# Side-chain substitutions in a minibinder against a single-stranded DNA-binding protein

The target was a single-stranded DNA-binding protein from Negativicutes, one of a family that shields exposed DNA during replication and repair. The site spanned several β-strands and their adjoining loops, with a mix of aromatic, aliphatic and charged side chains.

Target sequence: MNKAILIGRLTRDPEIRYTQNGKTVATFSLAVDRRGAKDGNAPTADFIPVVAWDKLAEVIGNHLSKGRRIMIEGRIQVRSYEGQDGVKRYVTEIIAQEMEFLDSRNDSGGQSQTSGGFGDAQAEDEEIPF

The starting design, a helical minibinder of 81 residues: SREIRRMLRRMFRNMARDMGFTSPREIERMFEEFMETLDDWLMDEYGGKRGFEDLTMSEAERMLDSIPNGMHSLLYIKMRQ

The predicted pose of the binder on its target:
């Protein structure tokens, strides 16, 4: 079992690429706030690389932009690369499997952005009772 | 704060070169992109009232984990391309 569940905001618009085989790849960084950041003068977060493939990548590229708040469900992948000093370095990335929009307040139409919402979105912050 | 920005530029350049980026022009472009990302994130966290220009050195020091992590995340995404 390898599962990660993250809630955070995109730090930039997703980077979208296509492989030679025509597969769609989306990559972005997700800012996930650390507990206690609200207590100090300076916020802190983890900035986590996320990779998505194929249909999910297309949804991400078509619907997500900088600042959007989402939930990602996926798996942890540890990759390595060699730095210029010859030392192997490790990076943890998330391979996204599912995604859910959480940002109902930035709205422009509000609730119609959530997968569980009805067409008559309310202007208020909406929990997910659906 | 100009002093904090100089420190961050030096850190970013060192990290980028270590990861195999060689073009000074490209590295500077990516640094400016990172600074925009940082400013936007801070503005969001401070409710739109403060950004990077308003950071004190003390606040920047408290962020010594998050800022380098953000730099690496951006550079890694570029490298992974």
């Amino acid at each position: 079992m390898n599962k990660a569940i993250l809630i955070g905001r995109l730090t930039r618009d997703p980077e979208i690429r296509y492989t030679q085989n025509g597969k769609t790849v989306a990559t972005f960084s997700l800012a996930v706030d650390r507990r206690g950041a609200k207590d100090g003068n300076a916020p802190t977060a983890d900035f986590i690389p996320v990779v998505a493939w194929d249909k999910l990548a297309e949804v991400i590229g078509n619907h997500l932009s900088k600042g959007r708040r989402i939930m990602i469900e996926g798996r942890i992948q540890v990759r390595s690369y060699e730095g210029q000093d010859g030392v192997k370095r490790y990076v943890t990335e998330i391979i996204a499997q599912e995604m859910e929009f959480l940002d109902s307040r930035n709205d422009s139409g509000g609730q119609s952005q959530t997968s569980g919402g009805f067409g008559d979105a309310q202007a208020e912050d909406e929990e997910i009772p659906f | 704060s100009r002093e904090i920005r100089r420190m961050l530029r030096r850190m970013f350049r060192n990290m980028a070169r270590d990861m195999g980026f060689t073009s000074p022009r490209e590295i500077e472009r990516m640094f400016e992109e990172f600074m925009e990302t940082l400013d936007d994130w801070l503005m969001d966290e401070y409710g739109g009232k403060r950004g990077f220009e308003d950071l004190t050195m003390s606040e920047a020091e408290r962020m010594l984990d998050s800022i380098p992590n953000g730099m690496h995340s951006l550079l890694y995404i570029k490298m992974r391309q």

All structures and outcomes were computed, not measured, with each change judged by the score of its predicted interface. Every design was made from the baseline, the best design up to that point, and compared with it.

## D44M, E45A and N69G

The design combining D44M, E45A and N69G ranked lower than the start. In helix 2, Met44 exchanged a salt bridge with target Arg9 for packing against target Gly67, while Ala45 still touched target Pro43. In helix 4, Gly69 lost the asparagine's backbone hydrogen bond and most of its packing with target Phe47. Glycine may also have loosened the helix, but no substitution was isolated.

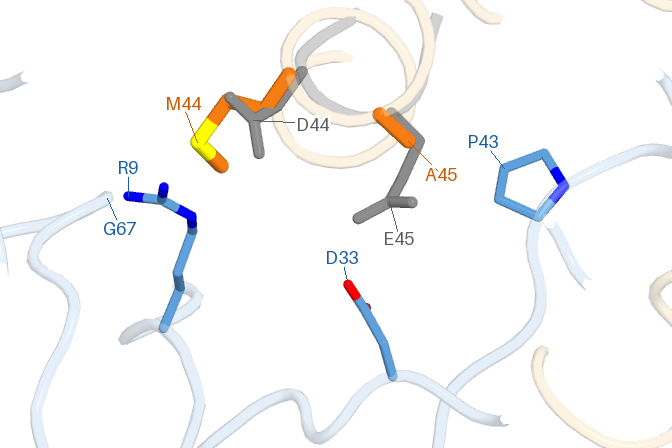
E45A and D44M beside target Arg9, Asp33, Pro43 and Gly67, with old side chains gray, new ones orange and target residues blue. The close-ups each come from a single predicted structure, whose polar contacts are dashed; the discussion ignores those that don't recur across predictions.

## D44M and R62Q

Pairing D44M with R62Q was predicted to be helpful, and both entered the baseline. Met44 again lay against target Gly67. In helix 3, Arg62 had only grazed a target loop, whereas Gln62 packed against its Ala42 and hydrogen-bonded to that residue's backbone. A shorter, neutral amide plausibly suited the exposed backbone better, although binder Ser66 lost its packing with target Thr44.

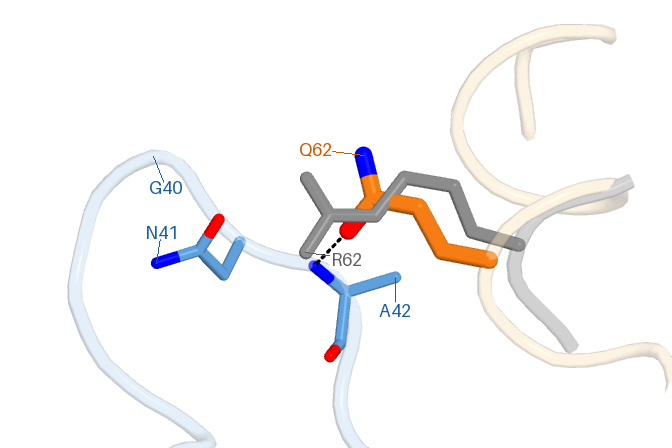
R62Q near target Gly40, Asn41 and Ala42.

## E45Y, M79L and Q81E

With E45Y, M79L and Q81E, the design ranked far lower. Tyr45 and Leu79 preserved packing against target Pro43 and Tyr81, respectively. At the binder's C-terminus, Gln81 had touched target Glu15 and Arg17, but Glu81 found no lasting partner. Repulsion from Glu15 may have contributed, though either accompanying substitution could also have mattered.

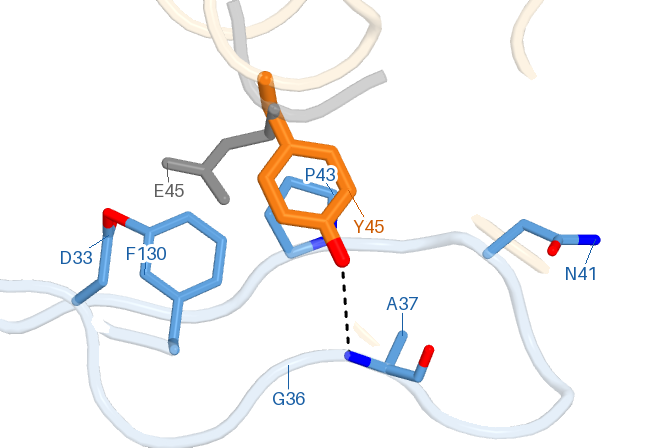
E45Y among target Asp33, Ala37, Asn41 and Pro43.

## E45N

E45N alone was far inferior by the score. Binder Glu45 had packed against target Pro43 while sitting near the like charge of target Asp33. Removing that charge might have seemed attractive, yet the variant could not be placed reliably on the target. The old contacts did not explain so large a loss.

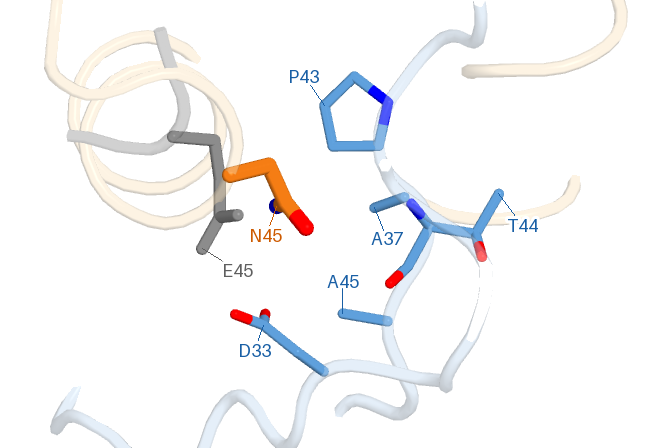
E45N overlaid on the earlier pose, near target Asp33 and Pro43.

## M19Q and T37V

M19Q with T37V was predicted to be very harmful. In helix 1, Met19 had packed against target Tyr81, and Gln19 hydrogen-bonded to it instead. In helix 2, Val37 kept the contact with target Thr11 and added target Arg12. Losing nonpolar cover on the tyrosine ring was one possible cost, inseparable here from removing the threonine hydroxyl.

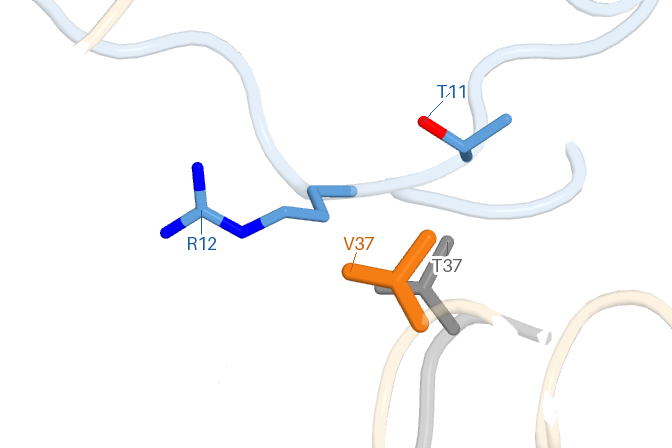
T37V beside target Thr11 and Arg12.

## S66D and Y76K

Two helix 4 substitutions, S66D and Y76K, ranked far below the baseline and left the binding arrangement uncertain. Ser66 had hydrogen-bonded to the backbone of target Ala45. Tyr76 had rested on target Pro49 and Val91 while hydrogen-bonding to target Arg79 and Glu93. Aspartate probably could not replace serine as a donor, nor lysine reproduce a broad ring.

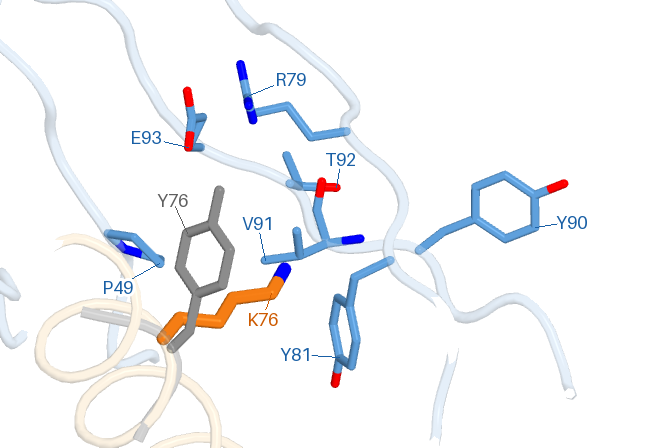
Y76K overlaid on the earlier pose, near target Pro49, Arg79, Val91 and Glu93.

## M44N

The M44N design ranked far lower, and no dependable complex emerged. Binder Met44 had packed against target Gly67. Asparagine is shorter, more polar and less comfortable in a helix, so it may have compromised both that contact and helix 2.

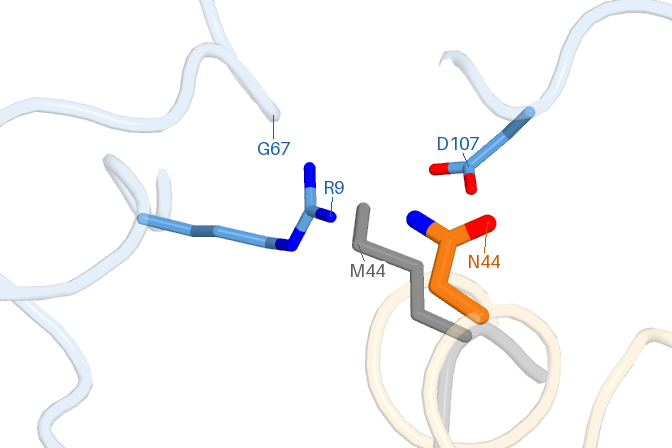
M44N overlaid on the earlier pose, near target Arg9 and Gly67.

## E45R and R80K

Together, E45R and R80K were much inferior by the score. Arg45 gained a salt bridge with target Asp33 and a hydrogen bond to the backbone of target Thr44. At the end of helix 4, however, Lys80 lost the arginine's packing with target Val51 and salt bridge with target Glu93. Complementing Asp33 was therefore not enough to carry this pair.

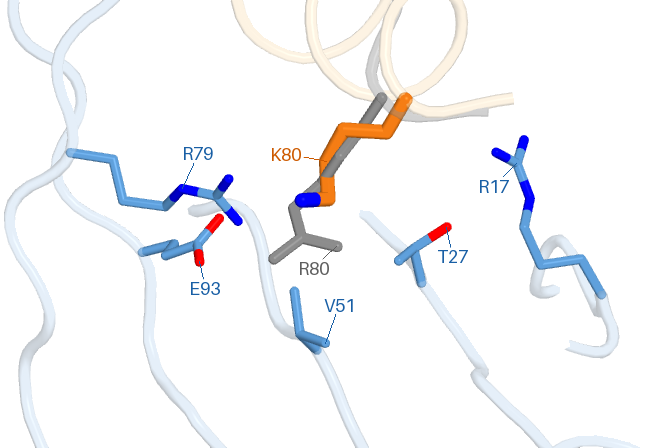
R80K among target Arg17, Val51, Arg79 and Glu93.

## D18E, E36F and Y76L

Combining D18E, E36F and Y76L was predicted to be strongly harmful, with no reliable placement of the binder. Asp18 had shared a backbone hydrogen bond with target Gln84, and Glu36 had scarcely reached target Lys66. Leucine could not supply the side-chain hydrogen bonds of Tyr76 to target Arg79 and Glu93, a plausible but unisolated cause.

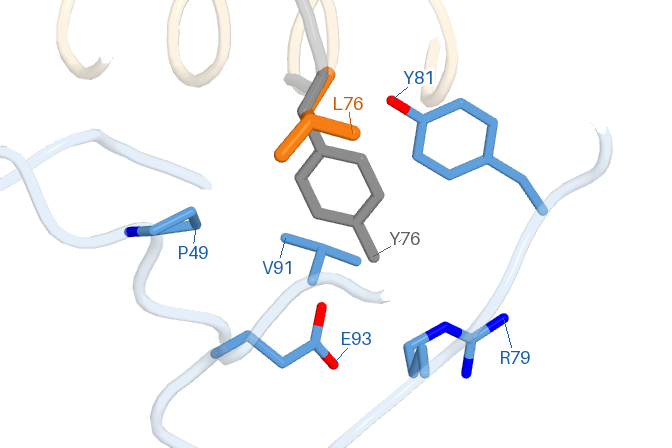
Y76L overlaid on the earlier pose, near target Pro49, Arg79, Val91 and Glu93.

## L64A

L64A ranked higher and was carried forward. This binder residue lay in the loop before helix 4, and neither leucine nor alanine touched the target consistently. Contacts did not explain the gain; the smaller side chain may have acted through the binder's own conformation.

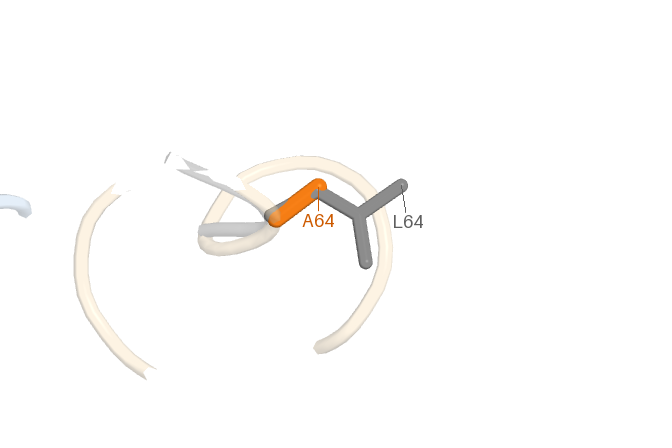
L64A, with no target residue close enough to be drawn.

## I77F

The I77F design fell far below the new baseline in rank. In helix 4, Ile77 had fitted against target Glu15, Phe28 and Ser29. Phe77 kept Phe28 but shifted to target Thr27, Pro49 and Val51, while binder Asp18 lost a salt bridge with target Arg89. That distant change suggested that the bulkier ring had disturbed the binder's seating.

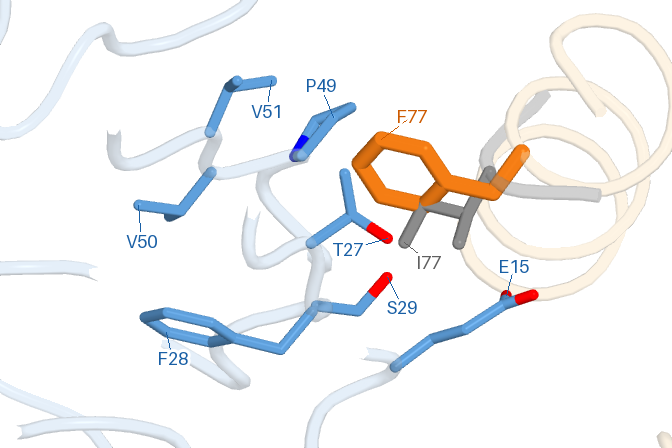
I77F among target Glu15, Thr27, Phe28, Ser29, Pro49 and Val51.

## W41H and E45D

W41H with E45D proved far inferior by the score and yielded no trustworthy pose. In helix 2, Trp41 had spanned target Pro43, Thr44, Ala45 and Phe47, with Glu45 also touching Pro43. Both replacements were smaller and may have left this patch poorly covered.

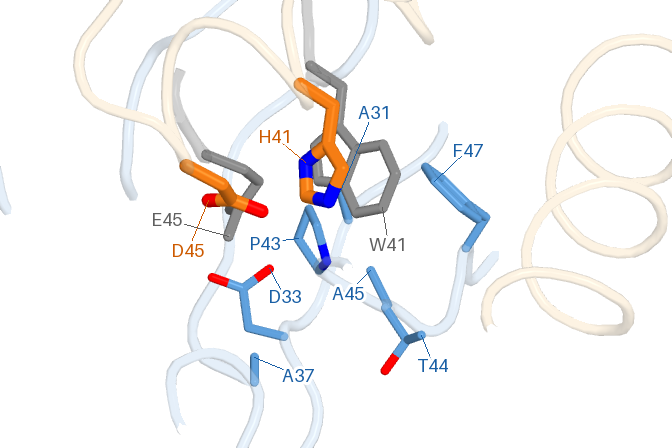
W41H and E45D near target Asp33, Pro43, Thr44, Ala45 and Phe47.

## Y76E

On its own, Y76E was predicted to be very harmful. Glu76 still touched target Pro49 and Val91 but lost the hydrogen bond to target Glu93. Hydrogen bonds from binder Asp18 to target Gln84 and from binder His72 to target Tyr81 also disappeared. A carboxylate was probably a poor match for a nonpolar patch bordered by another acid.

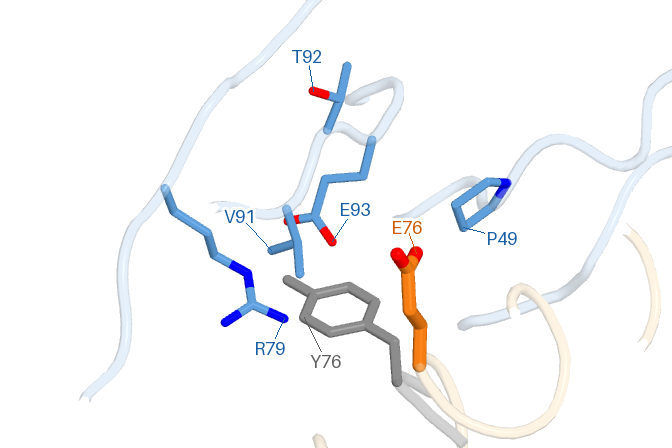
Y76E beside target Pro49, Arg79, Val91 and Glu93.

## E59D and M63Y

The helix 3 pair E59D and M63Y ranked far lower, and its position on the target was unresolved. Both original residues had packed against target Ala42. Shortening one and enlarging the other may have spoiled the fit around this small loop residue.

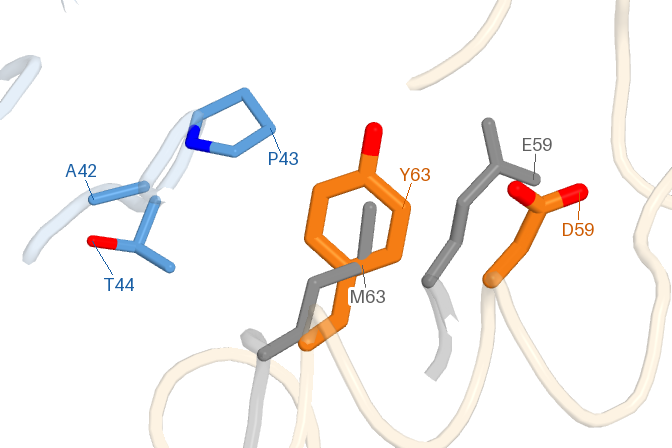
M63Y and E59D near target Ala42, Pro43 and Thr44.

## D40Y, G70M and Q81Y

The design with D40Y, G70M and Q81Y was superior by the score and became the baseline. In helix 2, Tyr40 gave up a salt bridge with target Lys66 but packed against target Thr11, Lys66 and Gly67. In helix 4, Met70 reached target Phe47, which glycine had hardly touched.

Binder Gln81 had rested on target Arg17. Its tyrosine replacement made a backbone hydrogen bond there, covered target Val25, Thr27, Val51 and Glu93, and hydrogen-bonded to target Arg79 and Glu93. Binder Arg80 relinquished its contacts with Val51 and Glu93. Broader packing probably outweighed the lost salt bridges, though the credit could not be divided among the three.

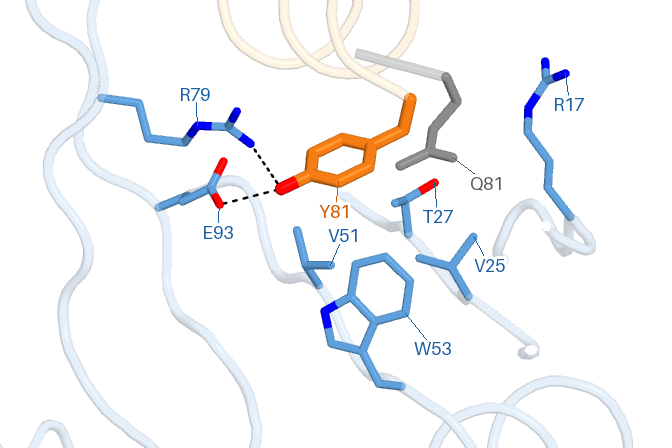
Q81Y among target Arg17, Val25, Thr27, Val51, Arg79 and Glu93.

## R17P and M19E

Introducing R17P and M19E into helix 1 was predicted to be highly harmful. Binder position 17 only brushed target Gln84 before and after, but proline could have distorted the helix. Glu19 replaced packing against target Tyr81 with a hydrogen bond, as Gln19 had. Both results hinted at a preference for nonpolar contact there, although neither isolated it.

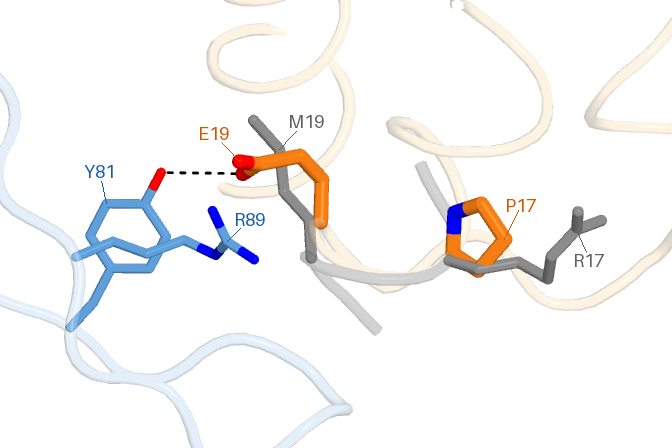
M19E and R17P near target Tyr81 and Arg89.

## Q62R

The reversion Q62R ranked lower. Gln62 had hydrogen-bonded with target Arg35 and Ala42 through backbone groups and packed against Ala42, whereas arginine merely skimmed the loop. This isolated a benefit of glutamine and suggested that it had contributed to the earlier gain alongside D44M.

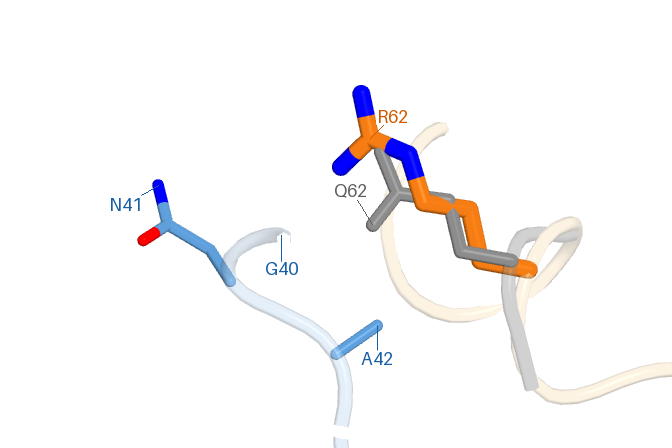
Q62R near target Gly40, Asn41 and Ala42.

## Y40T and Y76F

Y40T plus Y76F was inferior to the baseline by the score. Thr40 retained target Thr11 and Lys66 but no longer reached Gly67. Phe76 preserved the ring's packing while losing the hydrogen bond to target Glu93. The drop was milder than in the other designs altering binder position 76, consistent with the ring itself being valuable.

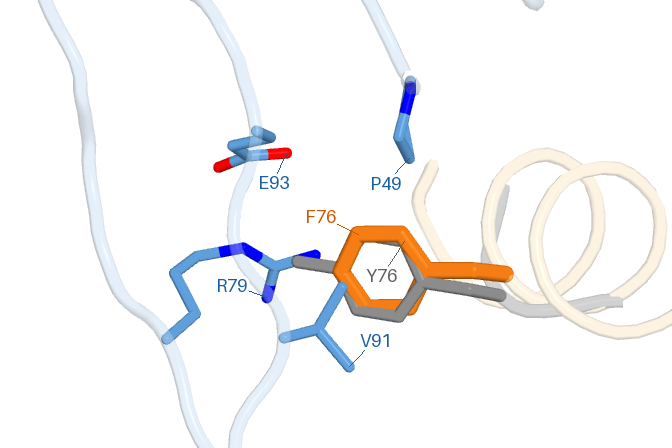
Y76F beside target Pro49, Arg79, Val91 and Glu93.

## W41F

W41F was predicted to be harmless, ranking about level with the baseline, and was not adopted. Phe41 kept the tryptophan's contacts with target Thr11, Pro43, Ala45 and Phe47, but not Thr44. A smaller nonpolar ring apparently covered enough of this patch.

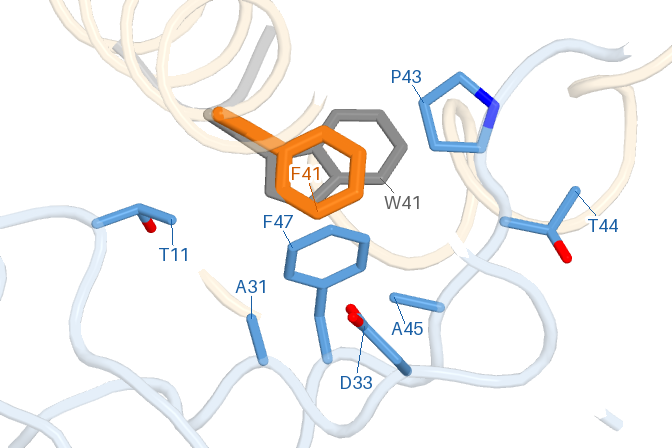
W41F among target Thr11, Pro43, Thr44, Ala45 and Phe47.

## The final design

The best design carried D40Y, D44M, R62Q, L64A, G70M and Q81Y. It ranked far higher than the start, and its interface was predicted with confidence.

Final sequence: SREIRRMLRRMFRNMARDMGFTSPREIERMFEEFMETLDYWLMMEYGGKRGFEDLTMSEAEQMADSIPNMMHSLLYIKMRY

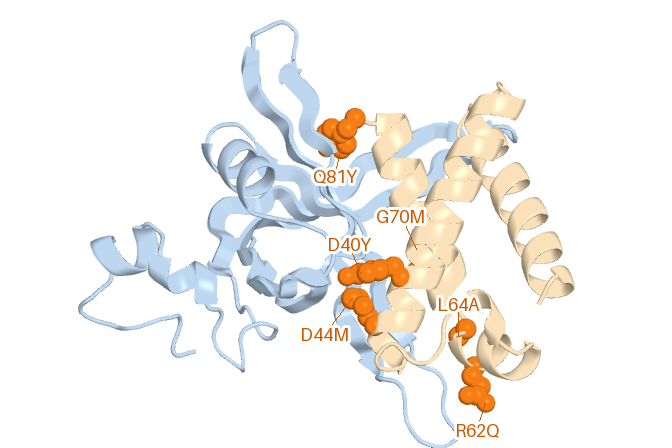
The final complex, with the target pale blue, the binder pale orange and side chains that differ from the start as orange spheres.

## What the predictions favored

Along the target's strands, the predictions favored binder Tyr76 and Tyr81, whose rings covered nonpolar patches while hydrogen-bonding to target Glu93, and the compact Ile77. Target Phe47 was met by Met70 and by an aromatic residue at binder position 41, either tryptophan or phenylalanine. Around the edges, the preferred design placed Gln62 against target Ala42, Tyr40 against target Lys66 and Gly67, Met44 against target Arg9, and Met19 against target Tyr81. Away from the interface, alanine was preferred to leucine at binder position 64. Support for binder positions 19, 40, 70 and 81 came only from combined substitutions.

The clearest binder changes to avoid were asparagine at 44 or 45, arginine at 62, glutamate at 76 and phenylalanine at 77. Every design replacing Glu45 or Tyr76 ranked lower, so the predictions favored keeping both, even with Glu45 close to the like charge of target Asp33.